# Side-chain replacements in a minibinder against a GIY-YIG nuclease family protein

The target was a GIY-YIG nuclease family protein from Actinomycetes.

Target sequence: MSRTVLPAGPVLTPPLLAGLALVGGRYLQAAYLRPLPWADRGHFDDLGVLTGIYLVTDISGRLRWLGQASRLDGLTGRLDGHDRDPGKRAVFSCVRVLHLDDLTPTEALDAVEGRCADLLGIRQSMKPRRWPLATNWLSLVA

Starting binder sequence: DDEFAFLFNFDLDDDDDEEAWDLFLRQMAELFNSGSPRLIAFLVAFLKSLSPEEQAIVRRRLEKKGYYDALYLFPLIQ

Folding the sequences together gives this model.
Amino acid sequence: MSRTVLPAGPVLTPPLLAGLALVGGRYLQAAYLRPLPWADRGHFDDLGVLTGIYLVTDISGRLRWLGQASRLDGLTGRLDGHDRDPGKRAVFSCVRVLHLDDLTPTEALDAVEGRCADLLGIRQSMKPRRWPLATNWLSLVA
Amino acid sequence: DDEFAFLFNFDLDDDDDEEAWDLFLRQMAELFNSGSPRLIAFLVAFLKSLSPEEQAIVRRRLEKKGYYDALYLFPLIQ
Repeated sequence: MSRTVLPAGPVLTPPLLAGLALVGGRYLQAAYLRPLPWADRGHFDDLGVLTGIYLVTDISGRLRWLGQASRLDGLTGRLDGHDRDPGKRAVFSCVRVLHLDDLTPTEALDAVEGRCADLLGIRQSMKPRRWPLATNWLSLVA
Repeated sequence: DDEFAFLFNFDLDDDDDEEAWDLFLRQMAELFNSGSPRLIAFLVAFLKSLSPEEQAIVRRRLEKKGYYDALYLFPLIQ
């Protein structure tokens, strides 16, 4: 289910990015937190990223999207889907990725996304997105 | 298991965004206090990805905020 573009969120400052880098726990393979231009998003296909969390910022560097991909669709498949939406294409400027293990269970992937949303202060803005209500993020990534 | 990769120069310093710093430090403490050897190895890998200057900043802030248990990570990154 597609969500609308977020209201302009926080700037992704170094300590915020450091906190985000830790959310994947045991499932983290790599944290690609340098901003990559949206037009170059196919680079993650070259890196073999299927499962992960991605963050998209606008031209001012403010967060506009937080999402997940699994090995079902793959990361680039999800990102290309967003690019077909003219409203998203007009806003999206750079992407960052937390590459997670391909076998990450769905519950853990949802918990990682939800914890990222909490760190970013955007859980309310993502209302249609439903994550586990349990604060079991830690046990799920241990 | 040391397969973690942090392909990002964080450029951590004592600059602003105190709220993000507090969340980050609390998260480090949560991961350390989980008692999971895998999460401790993960934290060690994270700290090793930082410059010595950044490591020192993180250590000082953990100490200042009273996260004394997490300070045991720093002998492990030597």

All structures and binding effects described here came from computation, not experiment.

## Leucine 12 to tyrosine, aspartate 17 to asparagine

These two binder loop replacements were predicted to diminish binding sharply against the starting design, which remained the incumbent, or best design so far. Leu12 had rested against target Pro14 and Pro15, whereas tyrosine found no stable partner. Asn17 preserved the hydrogen bond to target Thr13 but lacked aspartate's charge. The contacts alone did not explain so large a decline.

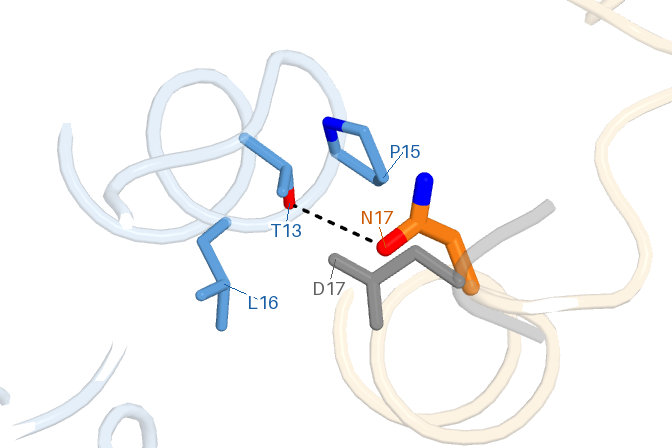
Aspartate 17 to asparagine, with the old side chain gray, the new one orange, and target Thr13, Pro15 and Leu16 blue. Throughout, dashed lines are the polar contacts of just the one model drawn; the text follows the consensus of the predictions, so the two can differ.

## Leucine 12 to aspartate, leucine 43 to valine

Predicted binding was essentially unchanged, and the mutant was set aside. Binder position 12 again let go of the target prolines, while the shorter Val43, in helix 2, no longer reached target Leu22. Either these contacts were dispensable, or gains elsewhere compensated, including a backbone hydrogen bond from binder Glu3 to target Ala31.

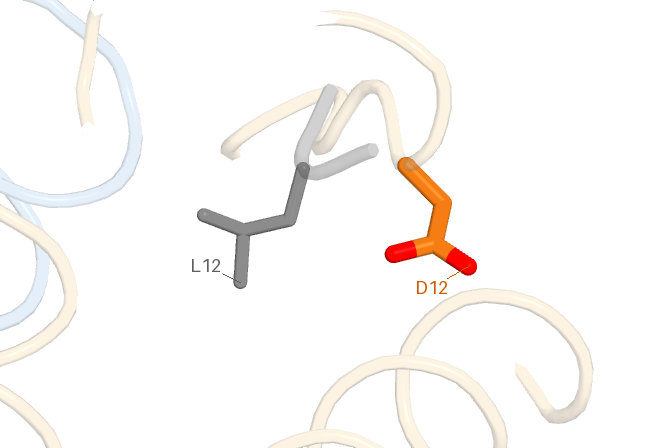
Leucine 12 to aspartate, with the old binder overlaid on the new pose and no target residue near enough to draw.

## Phenylalanine 8 to tryptophan, aspartate 17 to phenylalanine

Enlarging both loop residues was predicted to diminish binding greatly. Trp8 lost the hold that Phe8 had on target Leu17, Leu33 and Arg34. Phe17 lay along target Thr13, Pro14 and Pro15, but its ring could not supply aspartate's hydrogen bond. Either loss could have been responsible.

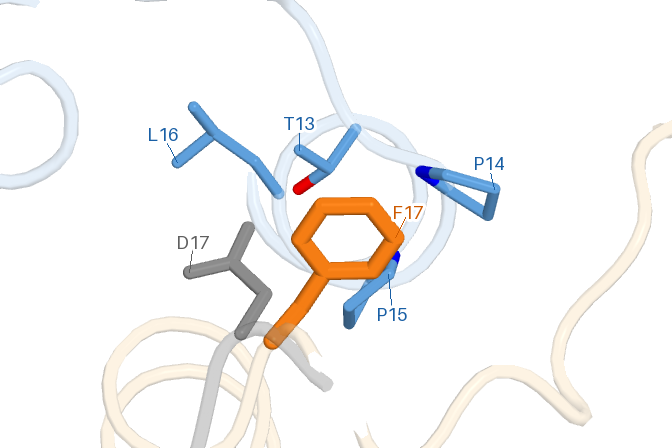
Aspartate 17 to phenylalanine, beside target Thr13, Pro14, Pro15 and Leu16.

## Alanine 5 to leucine, asparagine 9 to glutamine

This pair made little difference to predicted binding, so the incumbent stayed. In the binder's strand, Ala5 had formed backbone hydrogen bonds with target Gln29 and Ala31. Leu5 instead leaned on target Leu28, perhaps offsetting the lost bonds with hydrophobic contact. Loop position 9 only grazed target Arg34 with either amide.

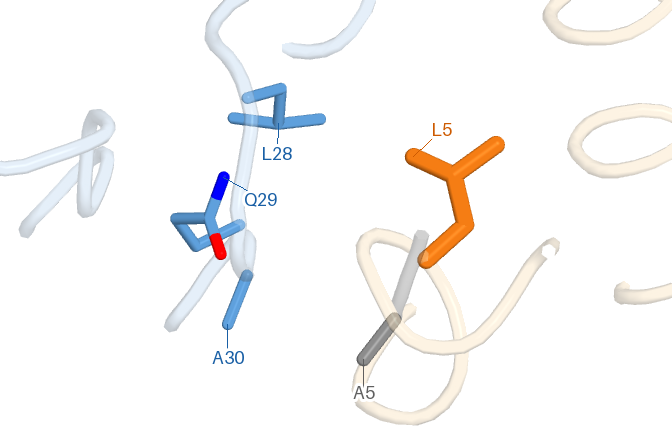
Alanine 5 to leucine, near target Leu28, Gln29 and Ala30.

## Leucine 12 to phenylalanine, phenylalanine 24 to methionine

Together, these replacements were predicted to diminish binding. Phe12 kept both target prolines and added Ala18. In helix 1, Met24 retained target Ala18 and Gly19 but exchanged Leu22 for Pro15. A rigid ring may have covered these small residues better than a flexible chain, although the effect of Met24 was not isolated.

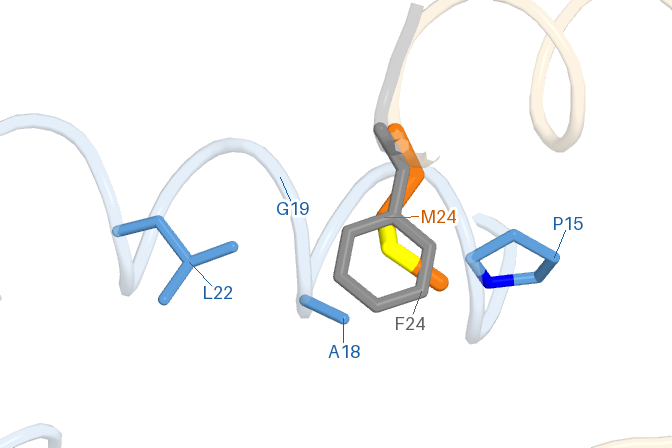
Phenylalanine 24 to methionine, facing target Pro15, Ala18, Gly19 and Leu22.

## Alanine 5 to phenylalanine, phenylalanine 8 to glutamate

The mutant was predicted to bind about as well as the incumbent and was not adopted. Phe5 still touched target Ala30 but lost the backbone bonds at that strand position. Glu8 gave up target Leu17 while gaining a salt bridge to Arg34 and hydrogen bonds to the backbone of Leu33 and Arg34. Those polar interactions plausibly balanced the losses.

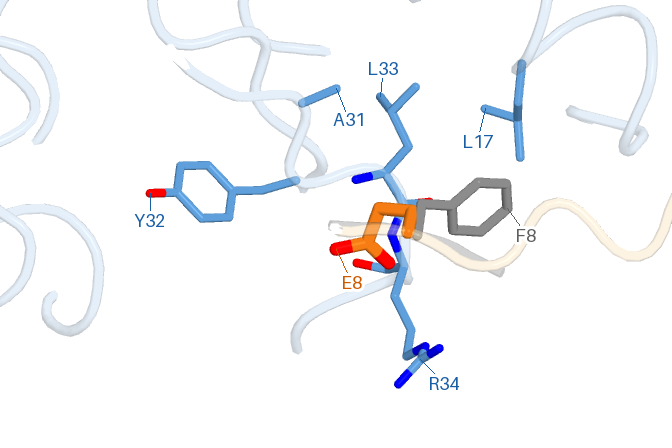
Phenylalanine 8 to glutamate, with target Leu17, Tyr32, Leu33 and Arg34.

## Leucine 7 to valine, glutamine 27 to valine

The two valines were predicted to boost binding, and both were carried forward in a new incumbent. In helix 1, Gln27 had hydrogen-bonded to target Arg115 and the Gly19 backbone; Val27 instead nestled against target Leu22 and Leu119. In the strand, Val7 lost contact with target Tyr32 but paired its backbone with Gln29 as well as Ala31. Binder Asn9 also bonded to target Ala31. Valine's preference for strands, the hydrophobic fit at position 27, or both may have helped.

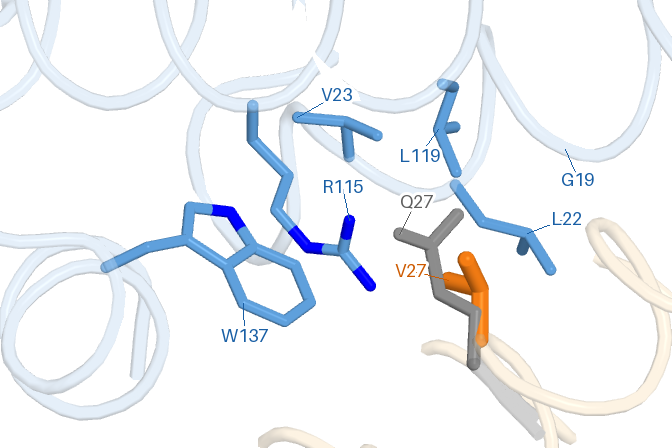
Glutamine 27 to valine, among target Gly19, Leu22, Arg115, Leu119 and Trp137.

## Aspartate 13 to valine, phenylalanine 46 to asparagine

Relative to the new incumbent, these replacements were predicted to diminish binding severely. The binder's loop residue Asp13 had merely brushed target Pro14, while Phe46 in helix 2 had pressed against target Leu22. Neither successor made a lasting contact, and binder Val7 lost a backbone bond. Placing a small polar amide opposite leucine seemed the likelier cause.

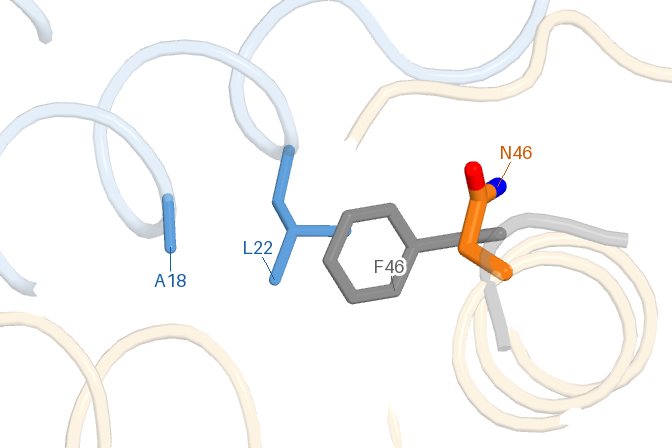
Phenylalanine 46 to asparagine, opposite target Ala18 and Leu22.

## Valine 7 to alanine, phenylalanine 10 to tryptophan

Diminished binding was predicted for this mutant. Ala7 lost valine's backbone bonds to target Gln29 and Ala31, consistent with alanine's weaker preference for strands. In the adjoining loop, Trp10 kept target Ala18 and Leu33 but lost Pro14, so the larger ring brought no new partner.

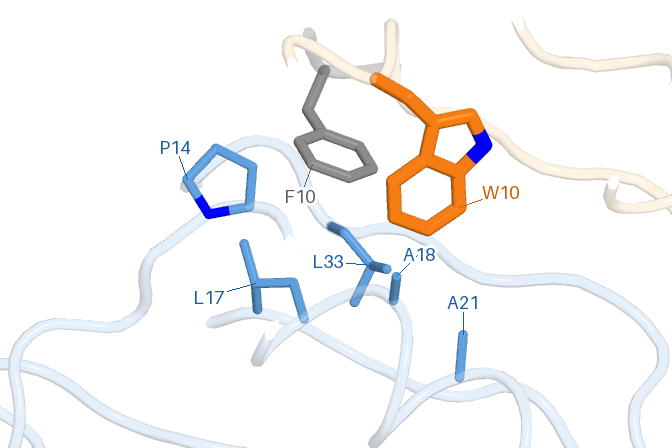
Phenylalanine 10 to tryptophan, with the old binder overlaid on the new pose near target Pro14, Ala18 and Leu33.

## Phenylalanine 10 to aspartate, serine 34 to leucine

This combination was predicted to diminish binding drastically. Phe10 had sat among target Pro14, Ala18 and Leu33, and Ser34 in helix 1 had touched target Leu138. The mutant could not be placed reliably on the target, leaving its contacts unknown. The cost of burying aspartate's charge in a nonpolar patch was one possible explanation.

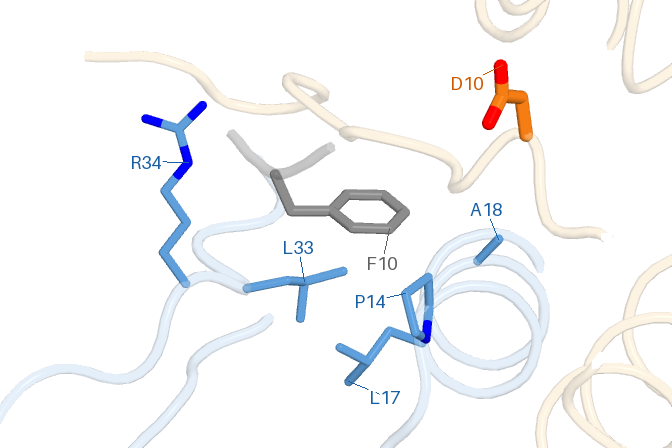
Phenylalanine 10 to aspartate, superimposed on the earlier pose beside target Pro14, Ala18 and Leu33.

## Valine 7 to leucine, phenylalanine 10 to leucine

With two leucines, predicted binding held roughly level, and the incumbent was retained. Leu7 touched target Ala30 and Ala31 without valine's backbone bonds, while Leu10 met target Leu17, Ala18 and Leu33. An aliphatic side chain could apparently stand in for the ring at position 10, at least in this pairing.

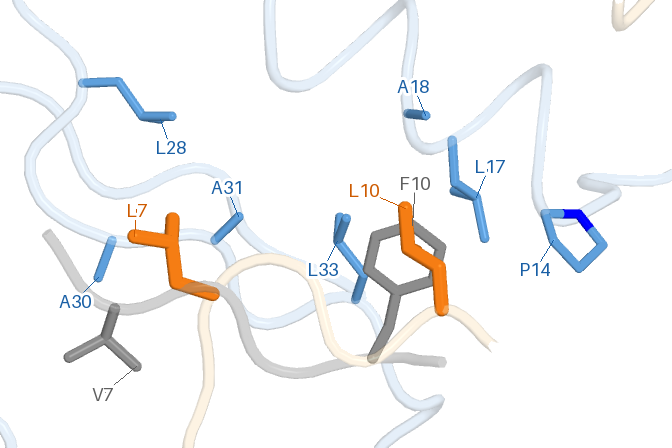
Valine 7 to leucine and phenylalanine 10 to leucine, with target Leu17, Ala18, Ala30, Ala31 and Leu33.

## Aspartate 15 to valine, phenylalanine 42 to tyrosine

These replacements were predicted to diminish binding. In the binder loop, Val15 kept the target prolines but lost Thr13. In helix 2, Tyr42 preserved contact with target Leu22, Gly25 and Leu28 and added hydrogen bonds to the backbone of Ala21 and Leu22. Those bonds may not have repaid the cost of stripping water from the hydroxyl, or the loop change may have outweighed them.

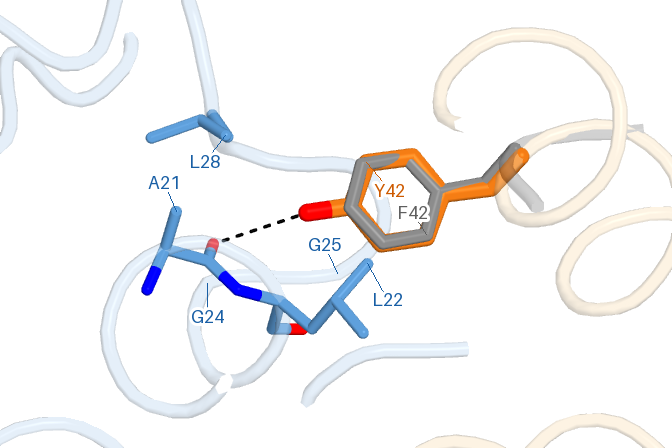
Phenylalanine 42 to tyrosine, against target Ala21, Leu22, Gly25 and Leu28.

## Leucine 39 to isoleucine, leucine 43 to alanine

Replacing both helix 2 leucines was predicted to diminish binding steeply. Ile39 kept target Ala142 but lost Leu138, and Ala43 fell short of target Leu22. Valine at position 43 had lost that same contact without an overall penalty, so the deeper truncation or isoleucine's branching near the helix backbone may have mattered here.

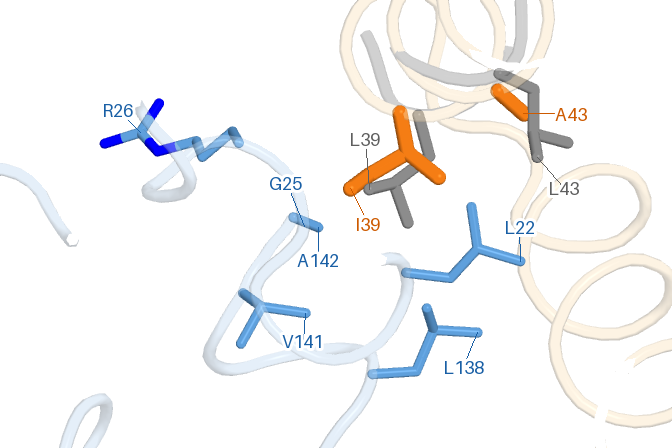
Leucine 39 to isoleucine and leucine 43 to alanine, near target Leu22, Leu138 and Ala142.

## Phenylalanine 6 to tyrosine, aspartate 11 to leucine

Greatly diminished binding was predicted. The binder shifted on the target, and strand position 6 left target Leu28 and Gln29 for Arg34. In the loop, Leu11 could not maintain aspartate's salt bridge to target Arg34 and scarcely reached Ala18. Either the added hydroxyl or the missing charge could have displaced the strand.

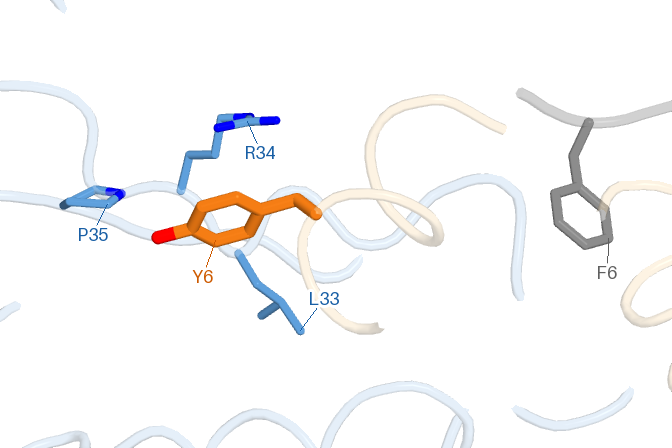
Phenylalanine 6 to tyrosine, with the old binder overlaid on the new pose by target Leu33, Arg34 and Pro35.

## Alanine 20 to aspartate, phenylalanine 42 to leucine

This pair was predicted to boost binding, and the mutant became the incumbent. In helix 1, Asp20 kept alanine's contacts with target Pro15 and Leu16 and added a hydrogen bond to Thr13, a suitable partner for a carboxylate. Leu42 still covered target Leu22 and Gly25 but released Leu28, which binder Phe4 picked up. The new bond or the repacking may have contributed, but neither replacement was tested alone.

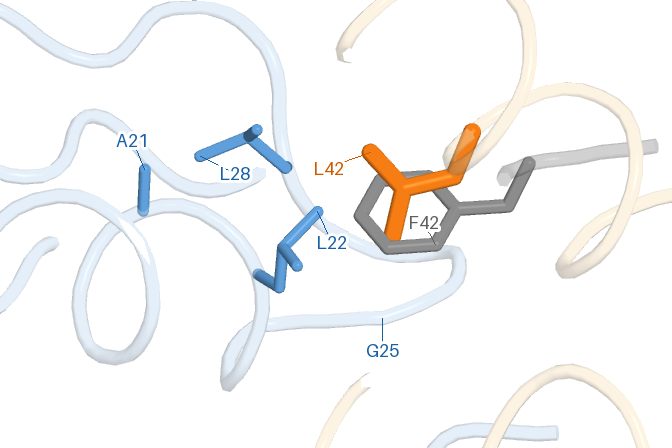
Phenylalanine 42 to leucine, beside target Ala21, Leu22, Gly25 and Leu28.

## Tryptophan 21 to phenylalanine, glutamate 30 to methionine

These helix 1 replacements were predicted to diminish binding heavily. Trp21 had touched target Pro15, while Glu30 had formed a salt bridge with target Arg115 and lain against Trp137. No dependable arrangement emerged for the mutant, so blaming either the lost charge or the smaller ring remained conjecture.

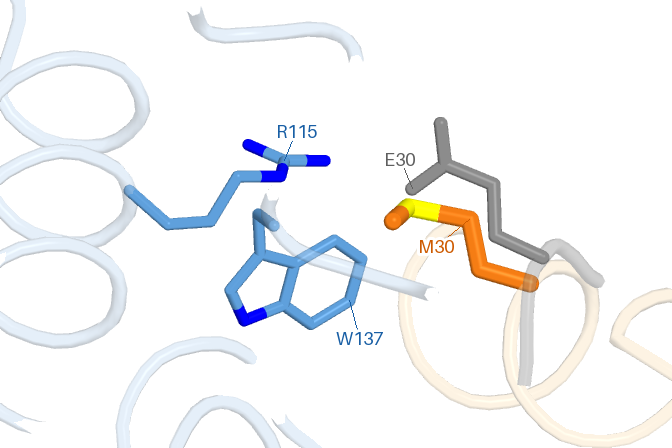
Glutamate 30 to methionine, superimposed on the earlier pose next to target Arg115 and Trp137.

## What the target wanted from a binder

The best design carried leucine 7 to valine, alanine 20 to aspartate, glutamine 27 to valine and phenylalanine 42 to leucine. It was predicted to bind better than the starting design, with a confidently modelled interface.

Final binder sequence: DDEFAFVFNFDLDDDDDEEDWDLFLRVMAELFNSGSPRLIALLVAFLKSLSPEEQAIVRRRLEKKGYYDALYLFPLIQ

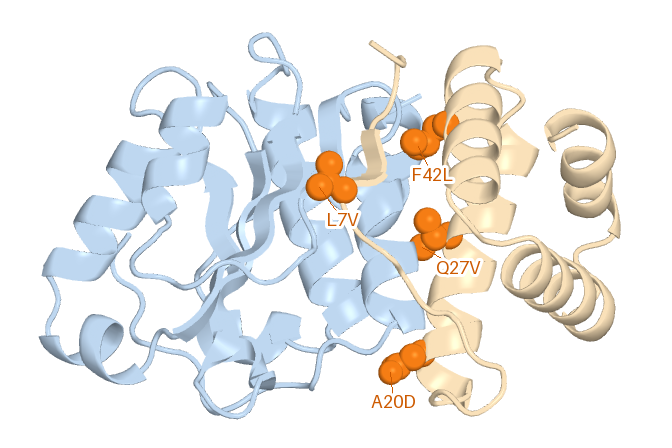
The final complex, with the target pale blue, the binder pale orange and the replaced side chains as orange spheres.

The predictions favored a binder strand paired with target Gln29, Ala31 and Leu33 through the backbone of Ala5 and Val7, supported by hydrophobic side chains at positions 6, 8 and 10. Glutamate at 8 and leucine at 10 were each tolerated in one pairing. On the helices, the predictions favored a nonpolar cluster around target Leu22, built from binder Phe24, Val27, Leu31, Leu42, Leu43 and Phe46, with Leu39 nearby. Acidic residues at binder positions 20 and 30 suited target Thr13 and Arg115.

Because replacements came in pairs, the warnings remained tentative. The predictions disfavored mutants with small polar residues at binder positions 10 or 46, tyrosine at 6 or 42, tryptophan at 8 or 10, aromatic rings at 12, alanine at 7 or 43, or no negative charge at 11, 15, 17 or 30.